The target is a putative NTP binding protein (contains a STAS domain) from Gammaproteobacteria.

Target sequence: MSGLNIIDKGAGHYLVEGDLTFATIDKQTVKSLSFLTAYKEITLDLGQVRNTDSAGLALMIEWIKYCRAKRTLLRFSNVPKQLLSMARLSGFDQDAHFAVHLG

Starting nanobody, numbered sequentially along its chain: DVQLVESGGGLVQAGGSLGLSCAASGTLPRINTMGWYRQAPGKQREMVATSSTGKPPKYADSAKGRFTISRDNAKNTVYLQMNSLKPEDTAVYYCNYEYMVSRLLAIQYWGQGTQVTVSS

Computed backbone of the complex, before any changes:
């Protein structure tokens, strides 16, 4: 059914694979944030994300907000082009910090 | 979208030299870190050398005195000159590019890797 997995690769590195979409993101996904505080630095590898939509962007924003509140350095690895494009269209990339770092 | 294209790997005799390059495509933030990491079979990926904007390069102890990292910022390209190569330098060498979006948020990209094989 749902094709979204977040796999613990050890030492604060997590692989996100499958679809990061409205169809695959549920309330448990949105509320299960405690893994983001297991280390002072967390890496989320998005290189195996096949499809994404605005729910995927919203989840990324929730992860960012949670890590900031918990003083965790959050590193996104291999961000898909689709997700970066949606960040720009939503105005997220017009924040001075984010806009400077997007191509 | 950032893409990293590595080149320069190959087979070389012990004591020899190789130069690696990694070109990053796309519009990139001026403040960033580029670097080289390596992974030998059965071992974890380890840092070899990094170059951060406005800071001196950093090297792993195994690389000091033999390897030199340099950059061409106009071309968004990082280089690794490897001299006095030893069989234990045999590994897949990966280019890494990272930039800070904010104090607690970073984005990074990895290249596909280039094989370096040092024979005796």
């Amino acid at each position: 059914m749902s094709g979204l997995n977040i796999i613990d690769k050890g030492a604060g590195h997590y692989l996100v694979e499958g679809d990061l979409t409205f169809a695959t993101i549920d309330k448990q996904t949105v509320k299960s944030l405690s893994f983001l505080t297991a280390y002072k630095e967390i890496t989320l590898d998005l290189g195996q994300v096949r499809n994404t939509d605005s729910a995927g962007l919203a989840l990324m924003i929730e992860w960012i907000k949670y890590c900031r509140a918990k003083r965790t350095l959050l590193r996104f690895s291999n961000v898909p082009k689709q997700l970066l494009s949606m960040a720009r269209l939503s105005g997220f990339d017009q924040d001075a910090h984010f806009a400077v770092h997007l191509g | 979208d950032v893409q990293l294209v590595e080149s320069g790997g190959g087979l070389v005799q012990a004591g020899g030299s190789l130069g690696l390059s990694c070109a990053a495509s796309g519009t990139l933030p001026r403040i960033n870190t580029m670097g080289w990491y390596r992974q030998a079979p059965g071992k974890q990926r380890e840092m070899v050398a990094t170059s951060s904007t406005g800071k001196p390069p950093k090297y792993a102890d195994s690389a000091k005195g033999r390897f030199t990292i340099s950059r061409d910022n106009a071309k968004n390209t990082v280089y690794l000159q490897m001299n006095s190569l030893k069989p234990e330098d045999t590994a897949v060498y990966y280019c890494n590019y990272e930039y800070m979006v904010s104090r607690l948020l970073a984005i990074q990209y990895w290249g596909q890797g280039t094989q370096v094989t040092v024979s005796s």

All structures and binding outcomes here are predictions, with no experimental affinity measurements behind them.

## Design 1: Positions 98, 104 and 108

E98D+L104Y+Q108E, all in the binder's CDR3 loop, is computed to be favorable and becomes the baseline. Asp98 keeps the salt bridge to target Arg75, though it no longer packs against it. Tyr104 lies against target Arg68, Arg71 and Thr72, where leucine met Arg71 and Leu73. Glu108 retains the backbone hydrogen bonds to target Phe76 and Asn78 and adds a hydrogen bond to target Ser77.

A close approach of like charges, binder Arg103 and target Arg71, also disappears. Extra negative charge may suit this arginine-rich surface, but this design cannot separate the three mutations.

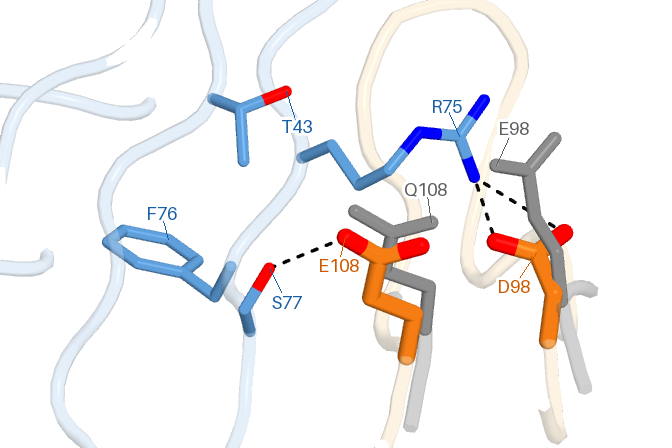
Q108E and E98D beside target Arg75, Phe76 and Ser77, with old side chains gray, new ones orange and target residues blue. Each close-up shows one of several predicted models, with close polar atoms joined by dashes; the text counts only contacts that most of the models share.

## Design 2: Positions 58, 106 and 107

K58R+A106E+I107R is computed to be strongly unfavorable, and the complex cannot be modelled reliably. In the baseline, binder Ala106 pairs its backbone with target Leu74 and Phe76, while binder Ile107 rests on target Phe76 and Val79. Charged side chains may disrupt this closely fitted stretch, especially arginine facing a hydrophobic patch. Binder Lys58, in CDR2, has no stable contact to lose.

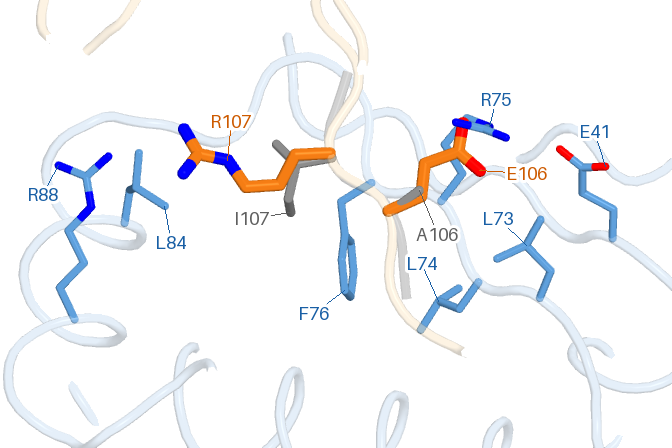
A106E and I107R laid onto the earlier design's pose, near target Leu74, Arg75 and Phe76.

## Design 3: Positions 98, 102 and 104

D98E+S102T+Y104L comes out about neutral, so the baseline stays. Glu98 still forms the salt bridge with target Arg75, Leu104 returns to target Arg71 and Leu73, and Thr102 gives up only a glancing contact with target His97. Two of the first design's mutations are undone at little apparent cost, which suggests that Q108E supplies much of that gain.

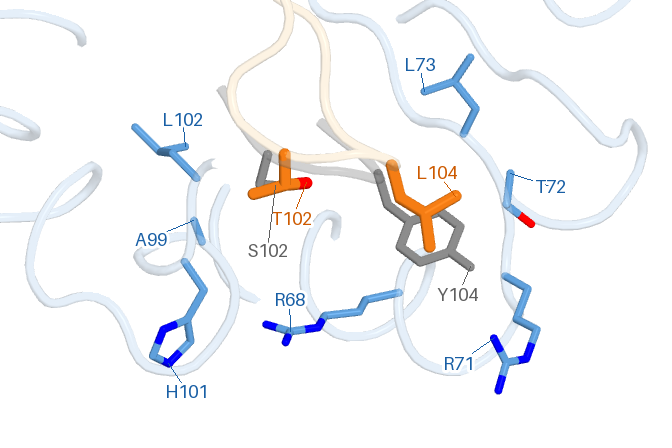
Y104L and S102T with target Arg68, Arg71, Leu73 and Ala99.

## Design 4: Positions 31, 98 and 104

The computed effect of I31E+D98E+Y104N is unfavorable. Asn104 keeps the backbone hydrogen bond to target Leu74 but none of tyrosine's packing. In CDR1, Glu31 loses isoleucine's faint touch on target Leu102. Since Glu98 preserves its salt bridge and is tolerated in design 3, the other two mutations are the likelier causes.

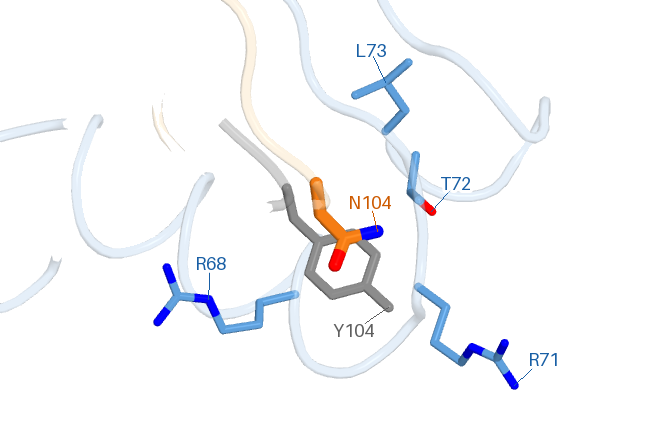
Y104N next to target Arg68, Arg71, Thr72 and Leu73.

## Design 5: Positions 99, 101 and 103

Y99A+V101P+R103S is computed to be highly unfavorable, with no dependable binding arrangement. Of the replaced binder residues, only Val101 makes a firm contact, with target Asp93. Proline restricts the backbone and alanine removes a large ring, so CDR3 may change shape, but the contacts do not establish a cause.

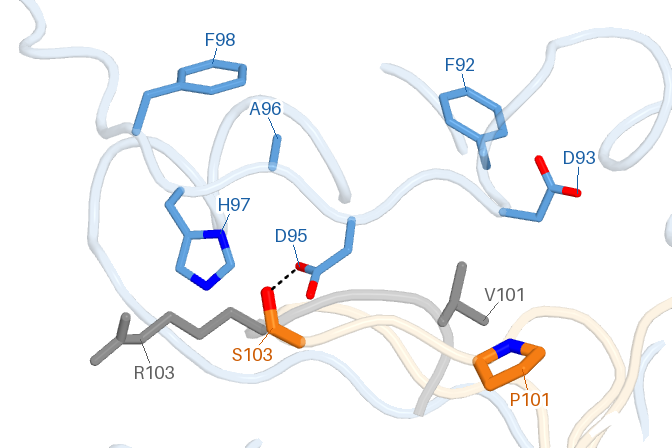
V101P and R103S near target Phe92, Asp93, His97 and Phe98.

## Design 6: Position 99

Y99W alone is computed to be strongly favorable and joins the first design's mutations in the new baseline. Tyrosine has no persistent contact here, whereas tryptophan packs against target Phe92 and Asp93. Its larger indole ring plausibly spans a gap that tyrosine cannot fill.

The effect spreads: binder Thr27 gains a backbone hydrogen bond to target Arg88, and binder Met100 settles on target Leu73, although binder Leu105 leaves target Leu74.

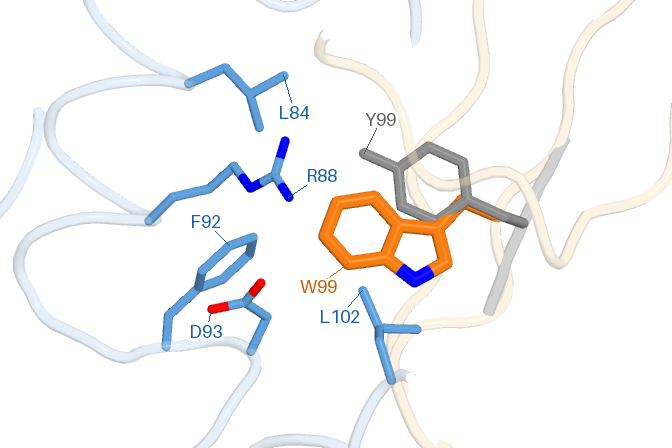
Y99W among target Leu84, Arg88, Phe92 and Asp93.

## Design 7: Positions 99, 100 and 106

Against this new baseline, W99Y+M100F+A106E is computed to be very unfavorable. The binder shifts, and Tyr99 loses tryptophan's packing, while Phe100 still meets target Leu73. Glu106 forms a salt bridge with target Arg75, but binder Asp98 loses its own, so the arginine merely changes partners. Reversing the previous gain probably explains much of the decline.

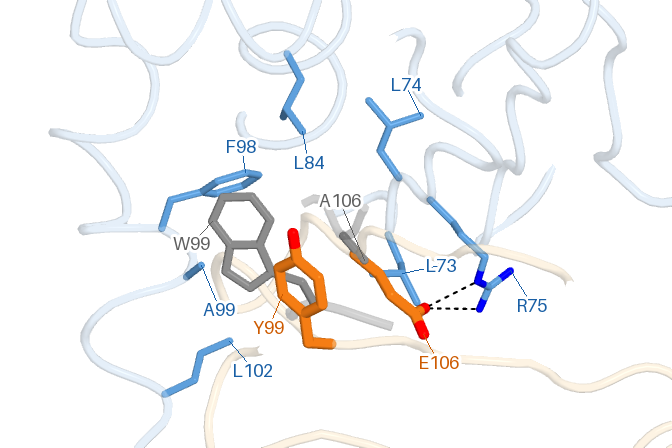
A106E and W99Y with target Leu73, Leu74, Arg75 and Leu84.

## Design 8: Positions 55, 98 and 99

K55R+D98Y+W99Y is also computed to be strongly unfavorable. Uncharged Tyr98 cannot form a salt bridge with target Arg75, which pairs with binder Glu108 instead. Tyr99 only grazes target Leu84 and Arg88, and the contacts gained by binder Thr27 and Met100 vanish. Position 55 has no steady contact either way, which points toward the CDR3 mutations.

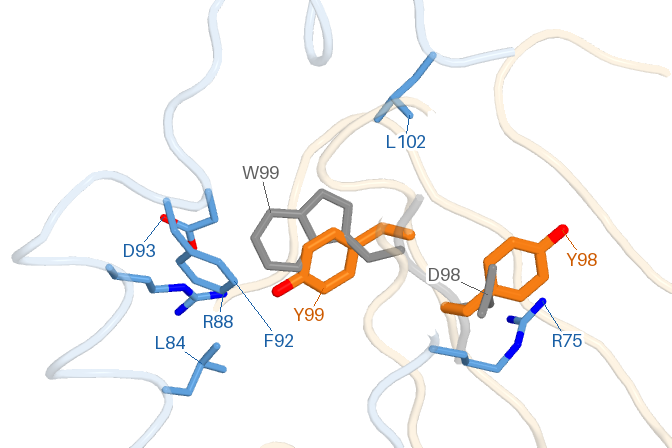
W99Y and D98Y near target Arg75, Arg88, Phe92 and Asp93.

## Design 9: Positions 28, 99 and 108

For L28D+W99F+E108G, the computed outcome is sharply unfavorable, and the binder's placement is uncertain. Several explanations are possible. Phenylalanine is smaller than tryptophan, glycine removes the side chain that hydrogen-bonds to target Ser77, and aspartate puts a charge where leucine brushes target Leu84 and Arg88.

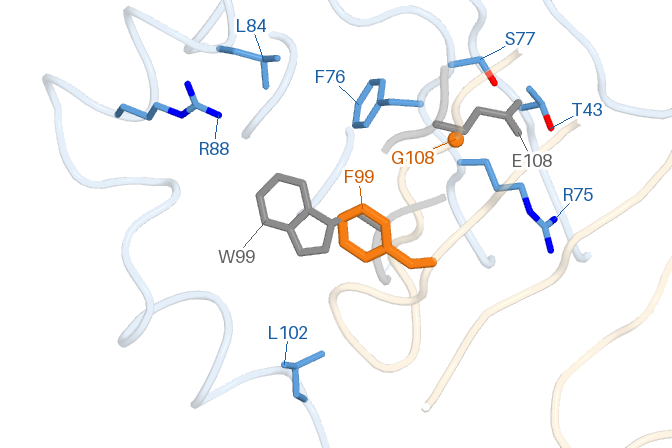
E108G and W99F with target Arg75, Ser77, Leu84 and Arg88.

## Design 10: Position 104

Y104G is computed to be unfavorable by a wide margin. The backbone hydrogen bond to target Leu74 survives, but the packing against target Arg68, Arg71 and Thr72 goes. Binder Trp99 and Met100 lose their packing too. This single mutation shows that backbone pairing is not enough here: a substantial side chain seems to steady the wider loop, which flexible glycine may loosen.

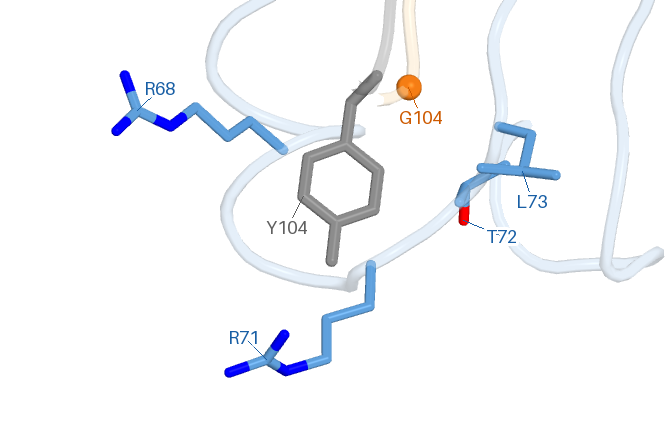
Y104G beside target Arg68, Arg71, Thr72 and Leu73.

## Design 11: Positions 101, 102 and 104

Together, V101Q+S102T+Y104T are computed to be highly unfavorable. Thr104 packs only against target Arg68. Gln101 contacts target Phe98 in place of Asp93, and Thr102 trades serine's hydrogen bond to the target Phe98 backbone for packing on target His97. Binder Trp99 again loses its partners. That echo of design 10 suggests a cost to shrinking residue 104, though the other mutations may contribute.

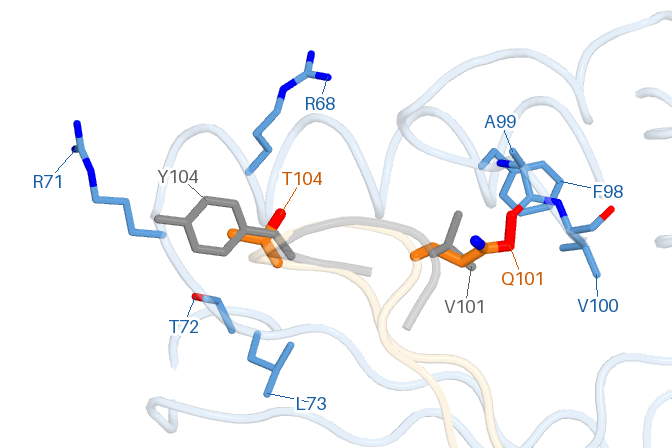
Y104T and V101Q with target Arg68, Arg71, Phe98 and Ala99.

## Design 12: Position 29

In CDR1, P29S is computed to be unfavorable. Proline rests against target Arg88, while serine finds no lasting partner. Binder Thr27 also loses its hydrogen bond to that arginine, and binder Trp99 parts from target Phe92. Proline's ring may supply both a packing surface and the rigidity that positions its neighbors.

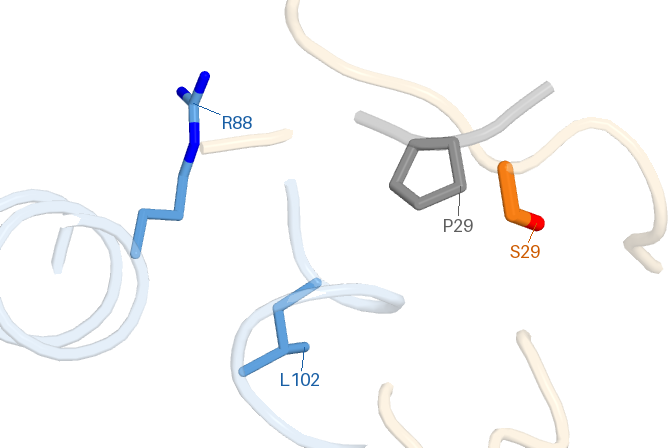
P29S near target Arg88 and Leu102.

## Design 13: Positions 104, 106 and 108

Y104F+A106G+E108R gives a strongly unfavorable computed result and no trustworthy model of the complex. All three positions normally pair with the target's backbone between Leu74 and Asn78. Glycine may loosen that pairing, and binder Arg108 could repel target Arg75. Phenylalanine removes only a hydroxyl, but its own effect cannot be read here.

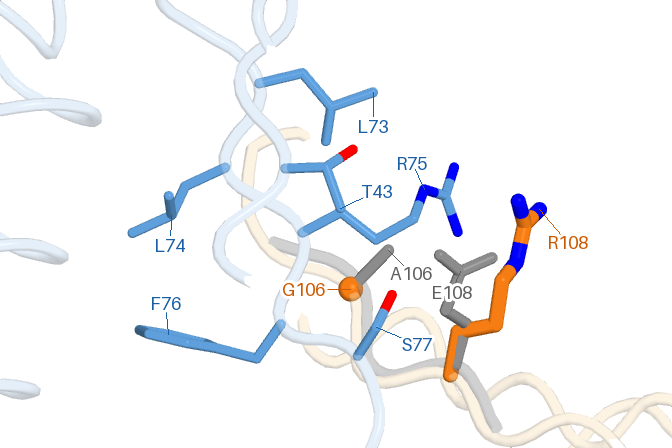
E108R and A106G along target Leu74, Arg75, Phe76 and Ser77.

## Design 14: Positions 27, 103 and 109

T27V+R103P+Y109R is computed to be very unfavorable. Arg109 keeps tyrosine's contact with target Asn78 and its hydrogen bond to the target Val79 backbone, but loses the packing on target Val79 and Leu84, a hydrophobic patch that probably prefers a ring. Val27 lacks the backbone hydrogen bond to target Arg88, and Pro103 may distort the loop, so the cause remains open.

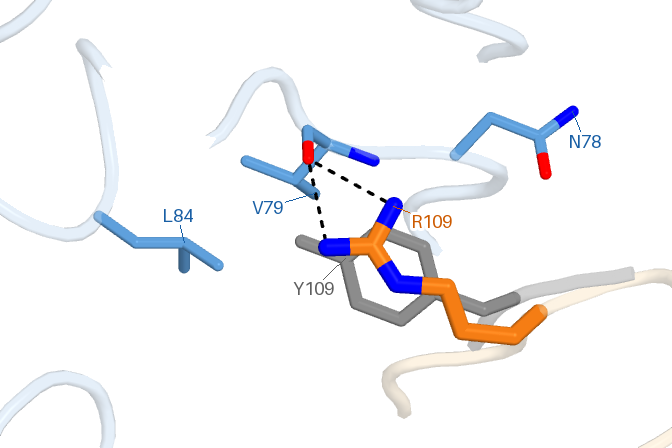
Y109R beside target Asn78, Val79 and Leu84.

## Design 15: Position 29

The computed effect of P29K is strongly unfavorable. Lysine gains a salt bridge to target Asp93 but gives up proline's packing on target Arg88. Binder Thr27 loses its hydrogen bond, and binder Ile107 lifts away from target Phe76 and Val79. As with serine, replacing proline appears to unsettle other contacts, and the new charge pair does not compensate.

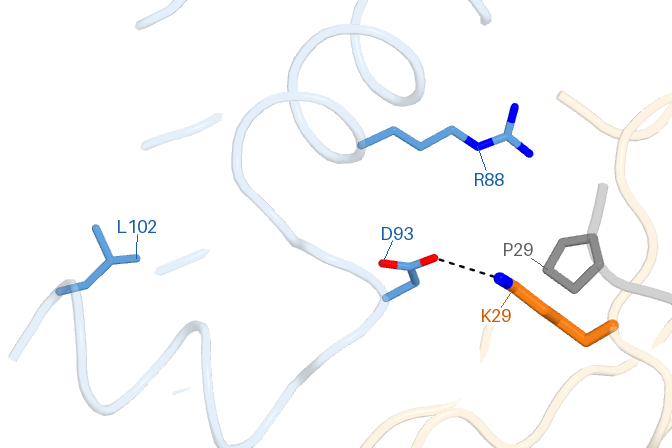
P29K with target Arg88, Asp93 and Leu102.

## Design 16: Position 28

L28I is computed to be highly unfavorable. Leucine only skims target Leu84 and Arg88, so losing those contacts hardly explains so large an effect. However, binder Trp99 and Met100 also lose their packing. Isoleucine branches closer to the backbone and may alter how CDR1 supports CDR3.

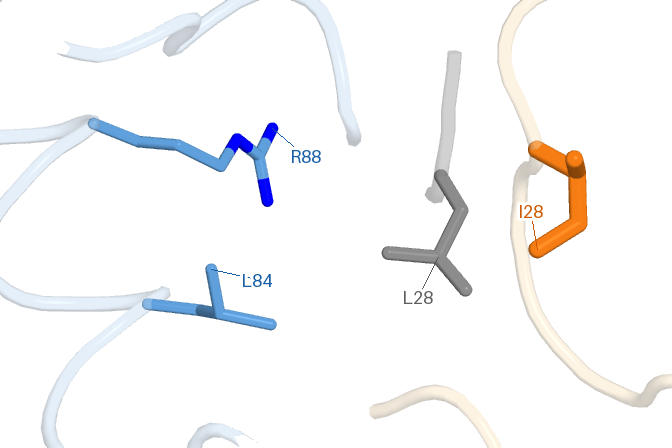
L28I next to target Leu84 and Arg88.

## Design 17: Position 102

S102T is computed to be essentially neutral and is not carried forward. Serine hydrogen-bonds to the backbone of target Phe98 and touches target Ala99, whereas threonine packs against Phe98. The exchange appears roughly even, consistent with design 3.

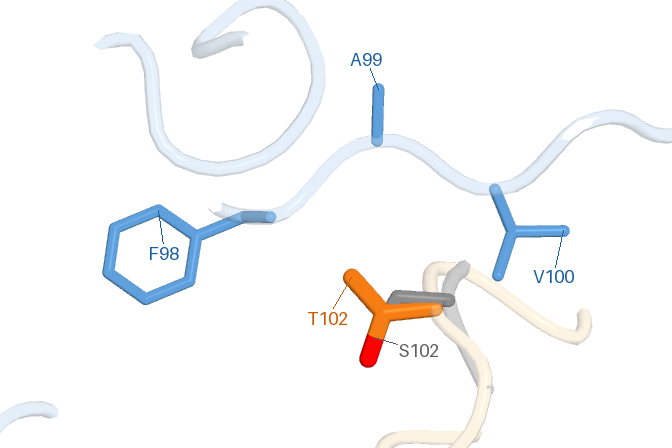
S102T beside target Phe98, Ala99 and Val100.

## What the predictions favor

Design 6, carrying E98D+Y99W+L104Y+Q108E, is the best overall. It is computed to be far more favorable than the starting nanobody, and its interface is modelled with confidence.

Final sequence: DVQLVESGGGLVQAGGSLGLSCAASGTLPRINTMGWYRQAPGKQREMVATSSTGKPPKYADSAKGRFTISRDNAKNTVYLQMNSLKPEDTAVYYCNYDWMVSRYLAIEYWGQGTQVTVSS

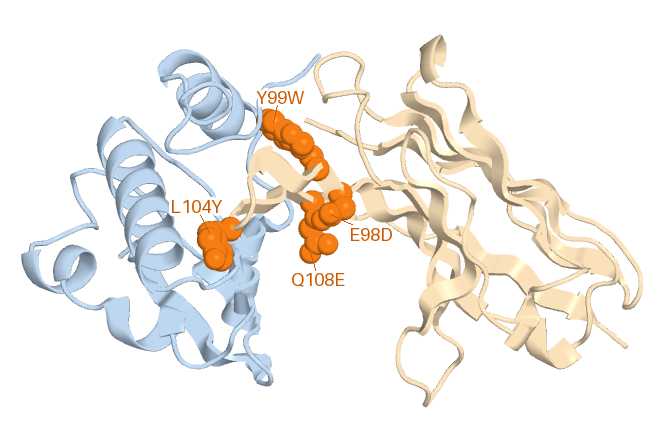
The whole final complex, with the target pale blue, the binder pale orange and side chains that differ from the start as orange spheres.

The predictions favor a CDR3 that pairs its backbone, through positions 104, 106 and 108, with the target stretch from Leu74 to Asn78. Along it, they favor a bulky side chain at 104 (tyrosine, with leucine apparently comparable) and glutamate at 108 beside target Ser77. Either acidic residue at 98 can pair with target Arg75. The best design also keeps binder Ala106, Ile107 and Tyr109, although these are changed only in combinations, and the untested Leu105.

The clearest single preference is tryptophan at 99, against target Phe92 and Asp93. Its packing seems to depend on binder Leu28, Pro29 and Tyr104, while position 102 accepts serine or threonine.

The predictions argue against smaller rings at 99, small side chains at 104 and replacing Leu28 or Pro29. Less directly, they disfavor charges at 106, 107 or 109, glycine in the paired stretch and arginine at 108. A new salt bridge offers no predicted benefit here when it comes at the expense of existing packing.